The surface the binder covered on NUDT15, a nucleotide triphosphate diphosphatase from Xenophilus, was a stretch of beta sheet bordered by a loop and the start of a helix.

The target sequence: MNVNSASSVPLETVLGVGVAIRRDGRYLFGLRRSALGRGTWGFPGGHLEPGEDPFACAARELLEETGLHLSNARAEGWFSHVDSGRRYLTLYVCGDAGGDAQLREPSKCAGWQWLLQDECPGPLFAPTAGYFASASSASRQAPG

The starting binder, an 87-residue minibinder: SELLREVRALIEIGIDLIAFGAKHPNFGLEEFKERYRIWREMTKDPRFKELAGADPDDPSEEAKAYRDLKSVMAFVKAVYDERQRRQ

The predicted pose of the binder on its target:
Amino acid sequence: MNVNSASSVPLETVLGVGVAIRRDGRYLFGLRRSALGRGTWGFPGGHLEPGEDPFACAARELLEETGLHLSNARAEGWFSHVDSGRRYLTLYVCGDAGGDAQLREPSKCAGWQWLLQDECPGPLFAPTAGYFASASSASRQAPG
Amino acid sequence: SELLREVRALIEIGIDLIAFGAKHPNFGLEEFKERYRIWREMTKDPRFKELAGADPDDPSEEAKAYRDLKSVMAFVKAVYDERQRRQ
């Protein structure tokens, strides 16, 4: 949910999350079908609903999109970008999720794959690319 | 209303805290923490008490803006906590 859905602020700002779950060095990537970033590869995720906190959002979006249950969630950086006159602020949420991802929203995603970053067949969705450009929390500052 | 303008101003300040790091990749943690502390105290304004207890579906502009502020507050706190861990 975007923070400014009824607001008069000059640049609409949308708060969202990207869910960076890892298995053996691989991340869960999906080929996006949604208008924002269509044709790029990205993490599960979405926008905050009104009053929602980002960890609740991360868990909800992961469950809705894949059927996976997020545990041990924590923030792992964030990203800011502008697209089509809107500012998008994305918190990266990492954690654990066991089991097999299901394709629950085929109108928004063409499928889920566990891939090394360099195995992605095409370009990354900008917030997802931002995650890797800033590197993991162990070695770099958040992107800025 | 004045209350609505003040809630919106706090939203803008919170968003600026998040976005400021994007402009200054080496932004100092101590300055961020101090700005966060000041802003968090501003969000404790007693005039927001009724808004904090409002029905989740309250259609007033003030209640809607306050729900947005709640999301911003949670987002900024997540950023704050993450920066604390990076130290």
């Amino acid at each position: 949910m975007n923070v400014n859905s009824a607001s008069s602020v000059p640049l609409e700002t949308v708060l969202g999350v990207g869910v960076a779950i890892r298995r053996d060095g691989r991340y869960l990537f999906g080929l996006r079908r949604s208008a924002l970033g269509r044709g790029t590869w990205g993490f599960p995720g979405g926008h905050l609903e009104p009053g929602e906190d980002p960890f609740a959002c991360a868990a909800r979006e992961l469950l809705e999109e894949t059927g996976l249950h997020l545990s041990n969630a924590r923030a792992e950086g964030w990203f800011s970008h502008v697209d089509s006159g809107r500012r998008y602020l994305t918190l990266y949420v990492c954690g654990d999720a066991g089991g097999d991802a299901q394709l629950r929203e085929p109108s928004k995603c063409a499928g889920w794959q566990w891939l090394l970053q360099d195995e992605c067949p095409g370009p990354l969705f900008a917030p997802t690319a931002g995650y890797f450009a800033s590197a993991s929390s162990a070695s770099r500052q958040a992107p800025g | 209303s004045e209350l609505l303008r003040e809630v919106r101003a706090l939203i803008e300040i919170g968003i600026d805290l998040i976005a400021f790091g994007a402009k200054h990749p080496n932004f100092g943690l101590e300055e961020f923490k101090e700005r966060y502390r000041i802003w968090r105290e501003m969000t404790k304004d007693p005039r927001f008490k009724e808004l904090a207890g409002a029905d989740p579906d309250d259609p007033s502009e003030e209640a809607k803006a306050y729900r947005d502020l709640k999301s911003v507050m949670a987002f900024v706190k997540a950023v704050y906590d993450e920066r604390q861990r990076r130290q």

Binder helices 1 and 4 lay across target strand residues including W78, L89 and L91, with helix 4 reaching the loop from L48 to D53. All structures and outcomes here were computed, not measured, with binding judged from models of the complex.

## Design 1: positions 18 and 83

Substituting I to W at position 18 and R to L at position 83 was predicted to weaken binding greatly. In helix 1, the tryptophan kept isoleucine's contacts with target W78 and L89 and added T90. In helix 4, leucine still lay against W78. But binder E82 and R85 lost hydrogen bonds to the target backbone, suggesting that the binder had shifted.

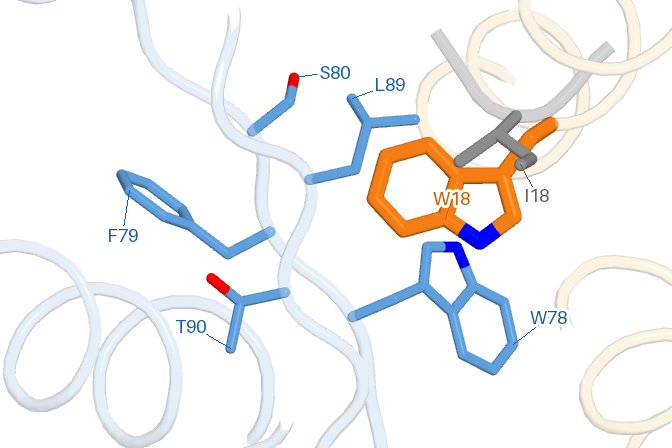
I to W at position 18, with the old side chain gray, the new one orange, and target residues including W78, L89 and T90 blue. These views use one predicted model apiece and draw its polar contacts as dashes; the description keeps to bonds found in a majority of the models.

## Design 2: positions 82 and 83

With E to I at position 82 and R to K at position 83, the design ranked better. Isoleucine gave up glutamate's hydrogen bond to the backbone of target G77, but kept its packing against A75, E76 and G77 and reached W78. A nonpolar side chain plausibly suited this spot beside an aromatic ring and an acid. Lysine stayed against W78, and binder R86 gained a hydrogen bond to the backbone of target E76. This became the working design.

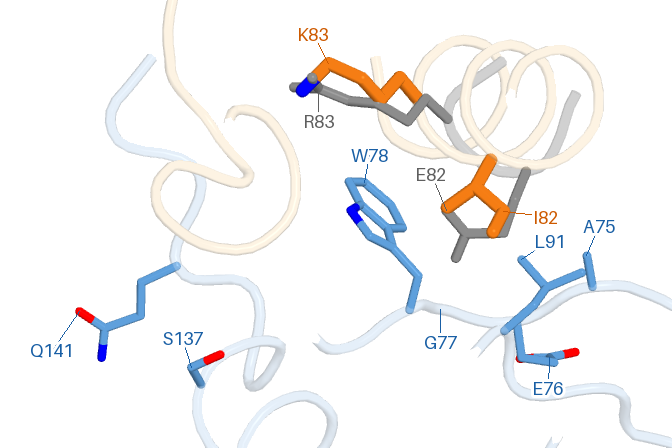
E to I at position 82 and R to K at position 83, with target A75, E76, G77 and W78.

## Design 3: positions 71 and 82

S to N at position 71 and I to L at position 82 together ranked worse. Serine, in helix 4, had hydrogen-bonded to the backbone of target G51 and E52. Asparagine kept both bonds, added one to E49 and pressed against the loop, while leucine touched the same residues as isoleucine. Extra contacts brought no benefit, and binder A74 lost touch with target D53.

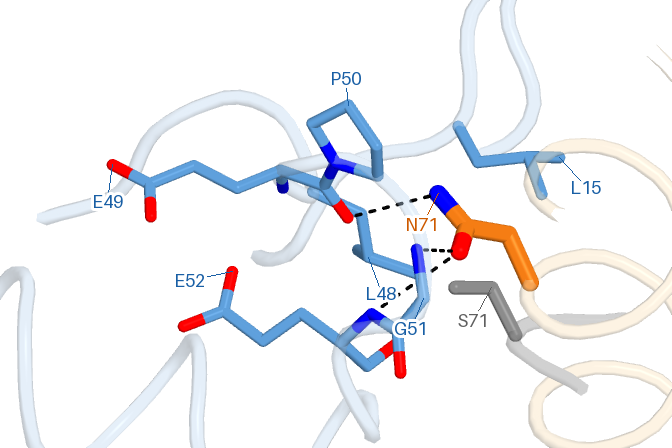
S to N at position 71, beside the target loop from L48 to E52.

## Design 4: positions 71 and 86

Predicted binding fell sharply with S to I at position 71 and R to A at position 86. Isoleucine touched target G51 but had no hydroxyl to bond with the loop, and alanine lost arginine's bond to target E76. The backbone bond between binder R67 and target G51 also disappeared, so polar anchors had gone at both ends of the helix's contact.

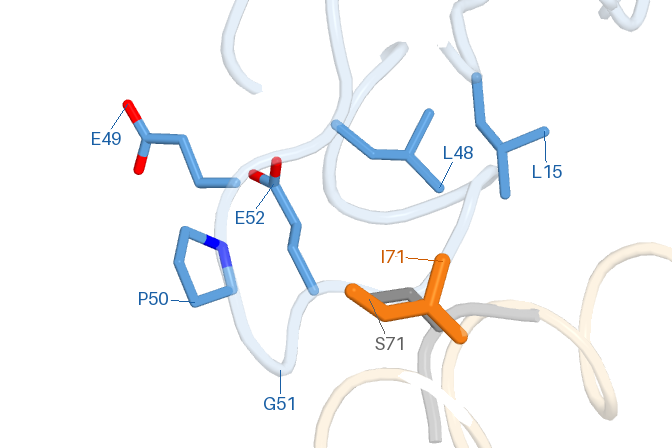
S to I at position 71, with target E49, P50, G51 and E52.

## Design 5: positions 15 and 21

I to E at position 15 and G to S at position 21 were predicted to boost binding. Both sat in helix 1. Glutamate kept isoleucine's contact with target T13 and added L89. Where glycine had only grazed target W78, serine rested against it and formed a hydrogen bond. Binder D16 also gained a salt bridge to target R87. Either substitution could have driven the gain, and both entered the working design.

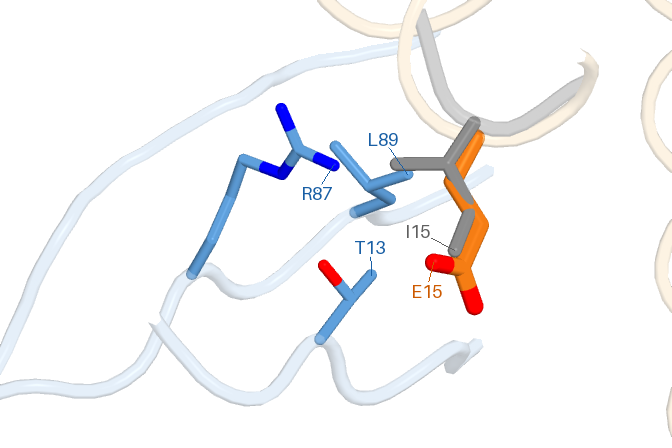
I to E at position 15, with target T13, R87 and L89.

## Design 6: positions 15 and 19

The ranking hardly moved with E to L at position 15 and A to E at position 19. Leucine added target L15 to the existing contacts with T13 and L89. Alanine had simply touched target R87, whereas glutamate formed a salt bridge with it and a hydrogen bond to S80. Exposed polar pairs compete with water, which may explain the small return. The working design was kept.

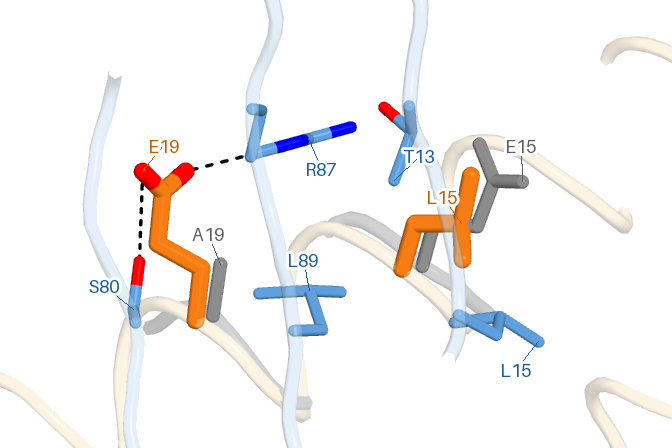
E to L at position 15 and A to E at position 19, with target T13, L15, S80, R87 and L89.

## Design 7: positions 67 and 78

R to Q at position 67 and A to S at position 78 left predicted binding about the same, and were not adopted. Glutamine added packing against target P50 and G51 and preserved the bond to G51, which used only backbone atoms. Serine, nearly as small as alanine, still touched target L91.

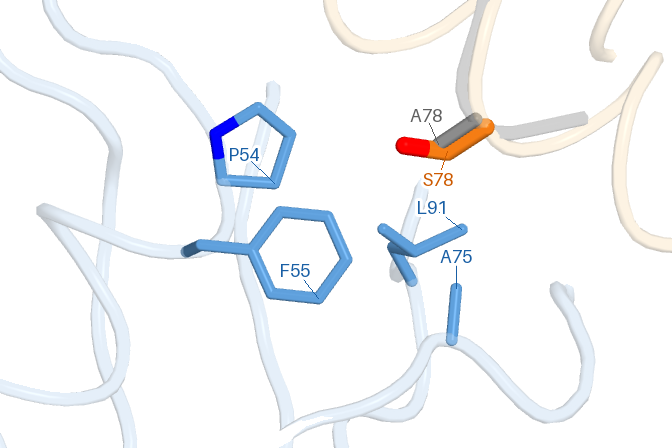
A to S at position 78, with target P54, F55, A75 and L91.

## Design 8: positions 78 and 85

A to G at position 78 with R to K at position 85 also ranked level with the working design, which stayed. Lacking alanine's methyl group, glycine merely brushed target L91 and A75. Lysine lost arginine's hydrogen bond to the backbone of target A75 and sat near the positive R74. Neither original contact appeared essential.

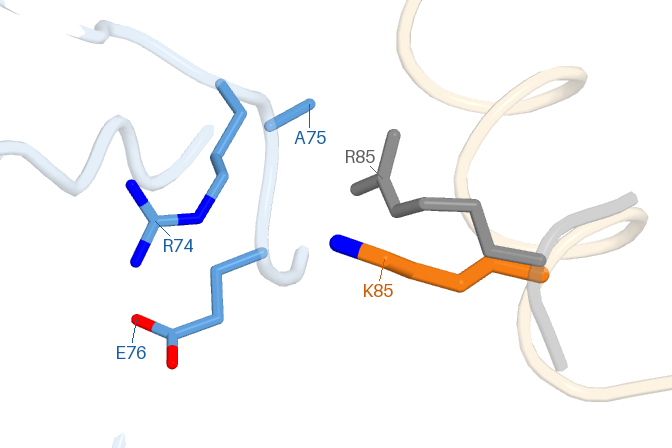
R to K at position 85, with target R74, A75 and E76.

## Design 9: positions 15 and 71

The design carrying E to R at position 15 and S to D at position 71 ranked far worse. Arginine kept glutamate's contacts with target T13 and L89, and aspartate kept serine's bonds to the loop. However, binder R67, A74 and F75 lost contacts with target G51, D53 and P54, respectively. A larger, negative side chain may have unsettled this acidic loop, though the charge reversal at position 15 could have contributed.

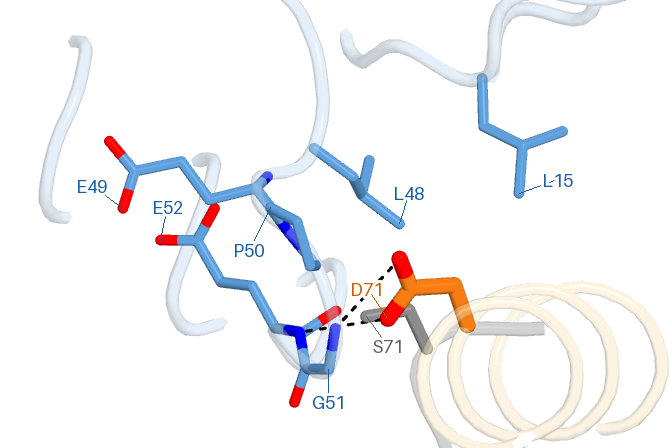
S to D at position 71, with target L48, G51 and E52.

## Design 10: positions 75 and 79

F to S at position 75 and V to I at position 79 were predicted to diminish binding severely. In helix 4, phenylalanine had nestled among target L15, P54, L89, T90 and L91, and valine had touched W78. The new binder could not be placed reliably. Losing the ring from that largely nonpolar pocket seemed a likelier cause than adding one carbon to valine.

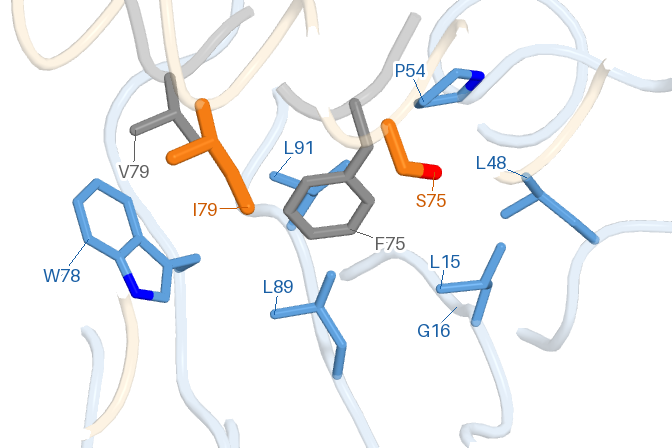
F to S at position 75 and V to I at position 79, with target L15, P54, W78, L89 and L91.

## Design 11: positions 19 and 22

A to P at position 19 and A to V at position 22 ranked worse. Position 19 traded target R87 for W78, while valine held neither of alanine's contacts with W78 and F79. Binder I18 and S21 both lost their hydrogen bonds to target W78. Proline and valine are poorer helix formers than alanine and may have disturbed helix 1.

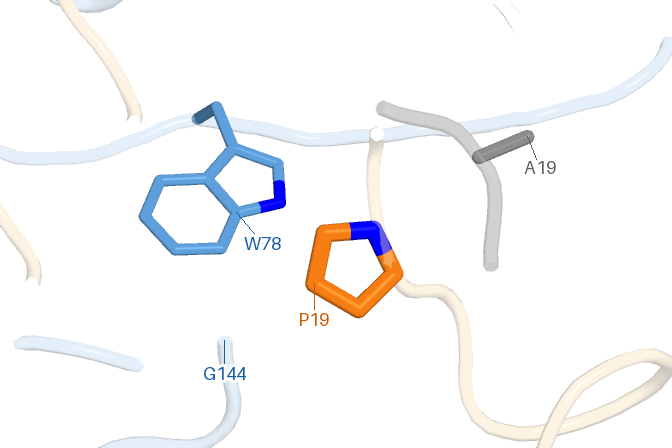
A to P at position 19, with target W78 and G144 and the old binder laid onto the new pose.

## Design 12: positions 71 and 75

Predicted binding weakened drastically with S to W at position 71 and F to P at position 75. No trustworthy arrangement emerged, so the new contacts were unknown. A bulky ring had replaced the serine bonded to the target loop, and a helix breaker had replaced the pocket-filling phenylalanine. Either might have been enough.

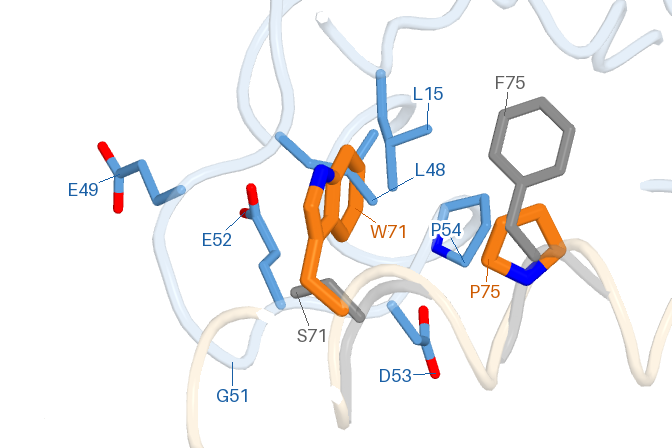
S to W at position 71 and F to P at position 75, laid onto the earlier design's pose, with target L15, L48, G51, E52 and P54.

## Design 13: positions 15 and 71

E to M at position 15, paired with S to D at position 71, ranked far worse. The binder's placement was too uncertain to show what became of the contacts with target T13, L89 and the loop. Aspartate at position 71 had now accompanied two large losses, though never alone.

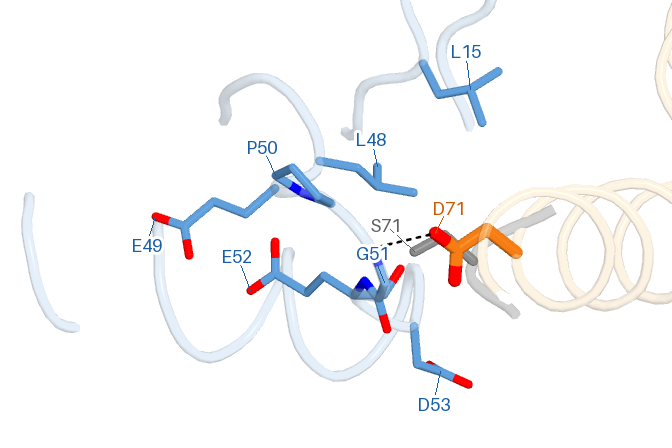
S to D at position 71, beside the target loop from L48 to D53.

## Design 14: positions 74 and 82

A to E at position 74 and I to M at position 82 were predicted to weaken binding. Glutamate kept alanine's packing against target D53 and P54, but put a negative charge beside D53, a plausible source of repulsion. Methionine touched the same target residues as isoleucine, A75 through W78.

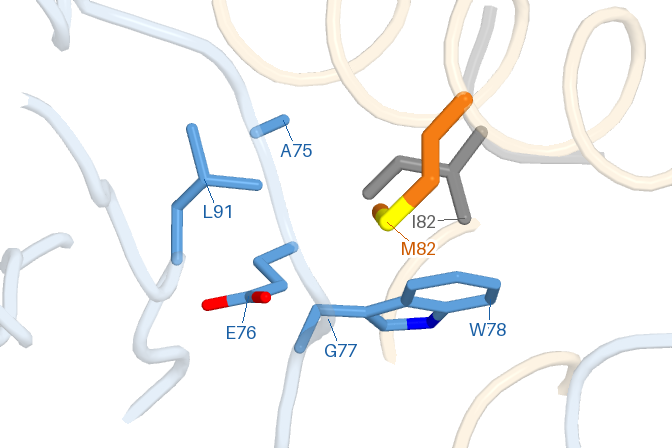
I to M at position 82, with target A75, E76, G77 and W78.

## Design 15: positions 22 and 75

With A to F at position 22 and F to Y at position 75, the design ranked worse. Tyrosine stayed in the pocket and hydrogen-bonded to the backbone of target G16, L89 and L91. The new phenylalanine reached beyond target W78 and F79 to S80, L89 and T90, and its backbone bonded to W78, but binder I18 and S21 lost their bonds there. Crowding at position 22, or the cost of burying tyrosine's hydroxyl, may have outweighed the gains.

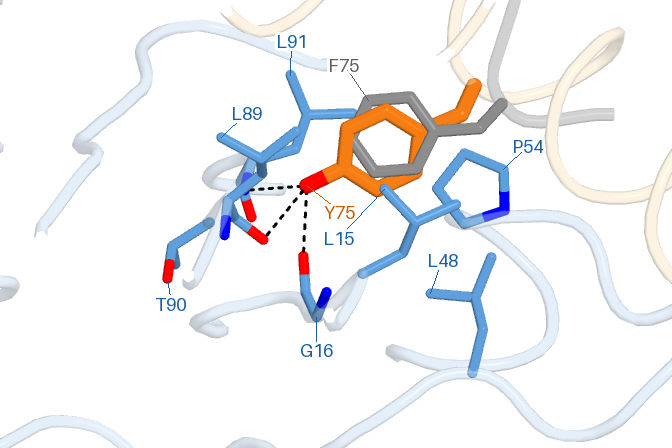
F to Y at position 75, with target L15, G16, P54, L89 and L91.

## Design 16: positions 75 and 79

F to A at position 75 and V to N at position 79 ranked far worse. Again the modelling yielded no dependable complex. Alanine was presumably too small for the pocket by target L15, L89 and L91, while asparagine offered W78 a polar group in place of valine's nonpolar surface.

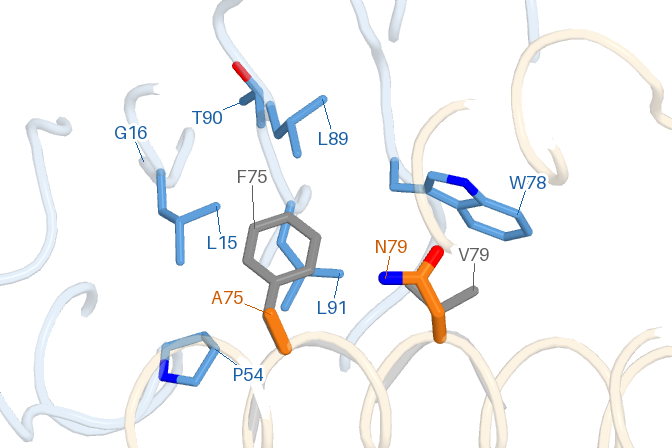
F to A at position 75 and V to N at position 79, laid onto the earlier design's pose, with target L15, W78, L89 and L91.

## Design 17: positions 15 and 19

E to M at position 15 and A to V at position 19 were predicted to diminish binding greatly. Methionine kept target T13 and L89 and added L15, while valine kept R87 and added L89. Binder S21 lost its hydrogen bond to target W78, but the contacts did not explain so large a drop.

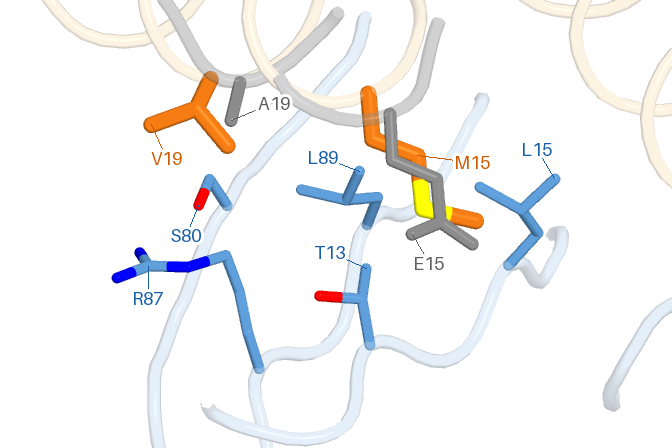
E to M at position 15 and A to V at position 19, with target T13, L15, R87 and L89.

## What the predictions favored

Design 5 was the best overall and ranked far better than the start, with a confidently predicted interface. It carried I to E at position 15, G to S at position 21, E to I at position 82 and R to K at position 83.

Its sequence: SELLREVRALIEIGEDLIAFSAKHPNFGLEEFKERYRIWREMTKDPRFKELAGADPDDPSEEAKAYRDLKSVMAFVKAVYDIKQRRQ

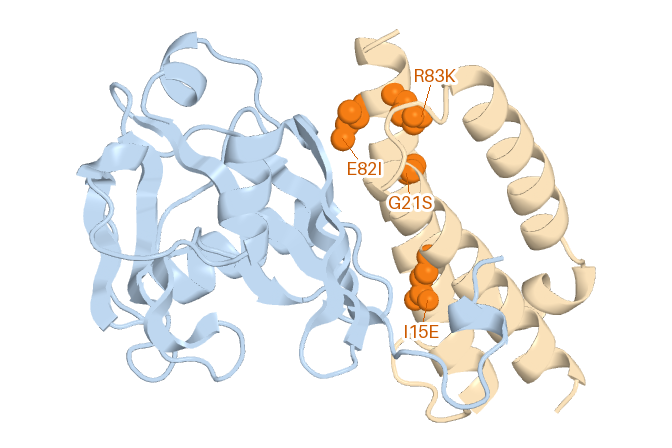
The whole final complex, with the target pale blue, the binder pale orange, and side chains that differ from the start as orange spheres.

Because substitutions came in pairs, the lessons for single positions remained inferences. On helix 4, the predictions favored phenylalanine at position 75 in the pocket of target L15, P54, L89 and L91, and a small hydrogen-bonding serine at position 71 against the loop backbone. They also favored alanine at position 74 beside target D53, and nonpolar valine and isoleucine at positions 79 and 82 against target W78. Positions 67, 78 and 85 tolerated the modest changes tried.

On helix 1, they favored I18 and S21 bonded to target W78, alanine at position 22, and D16 paired with target R87. Glutamate at position 15 with alanine at position 19 did about as well as leucine with glutamate.

The changes to avoid were removing the ring at position 75, enlarging positions 18, 22 or 71, adding acid beside the target's acidic loop, and putting proline in either contacting helix. Extra contacts often failed to improve predicted binding, especially when existing hydrogen bonds were lost.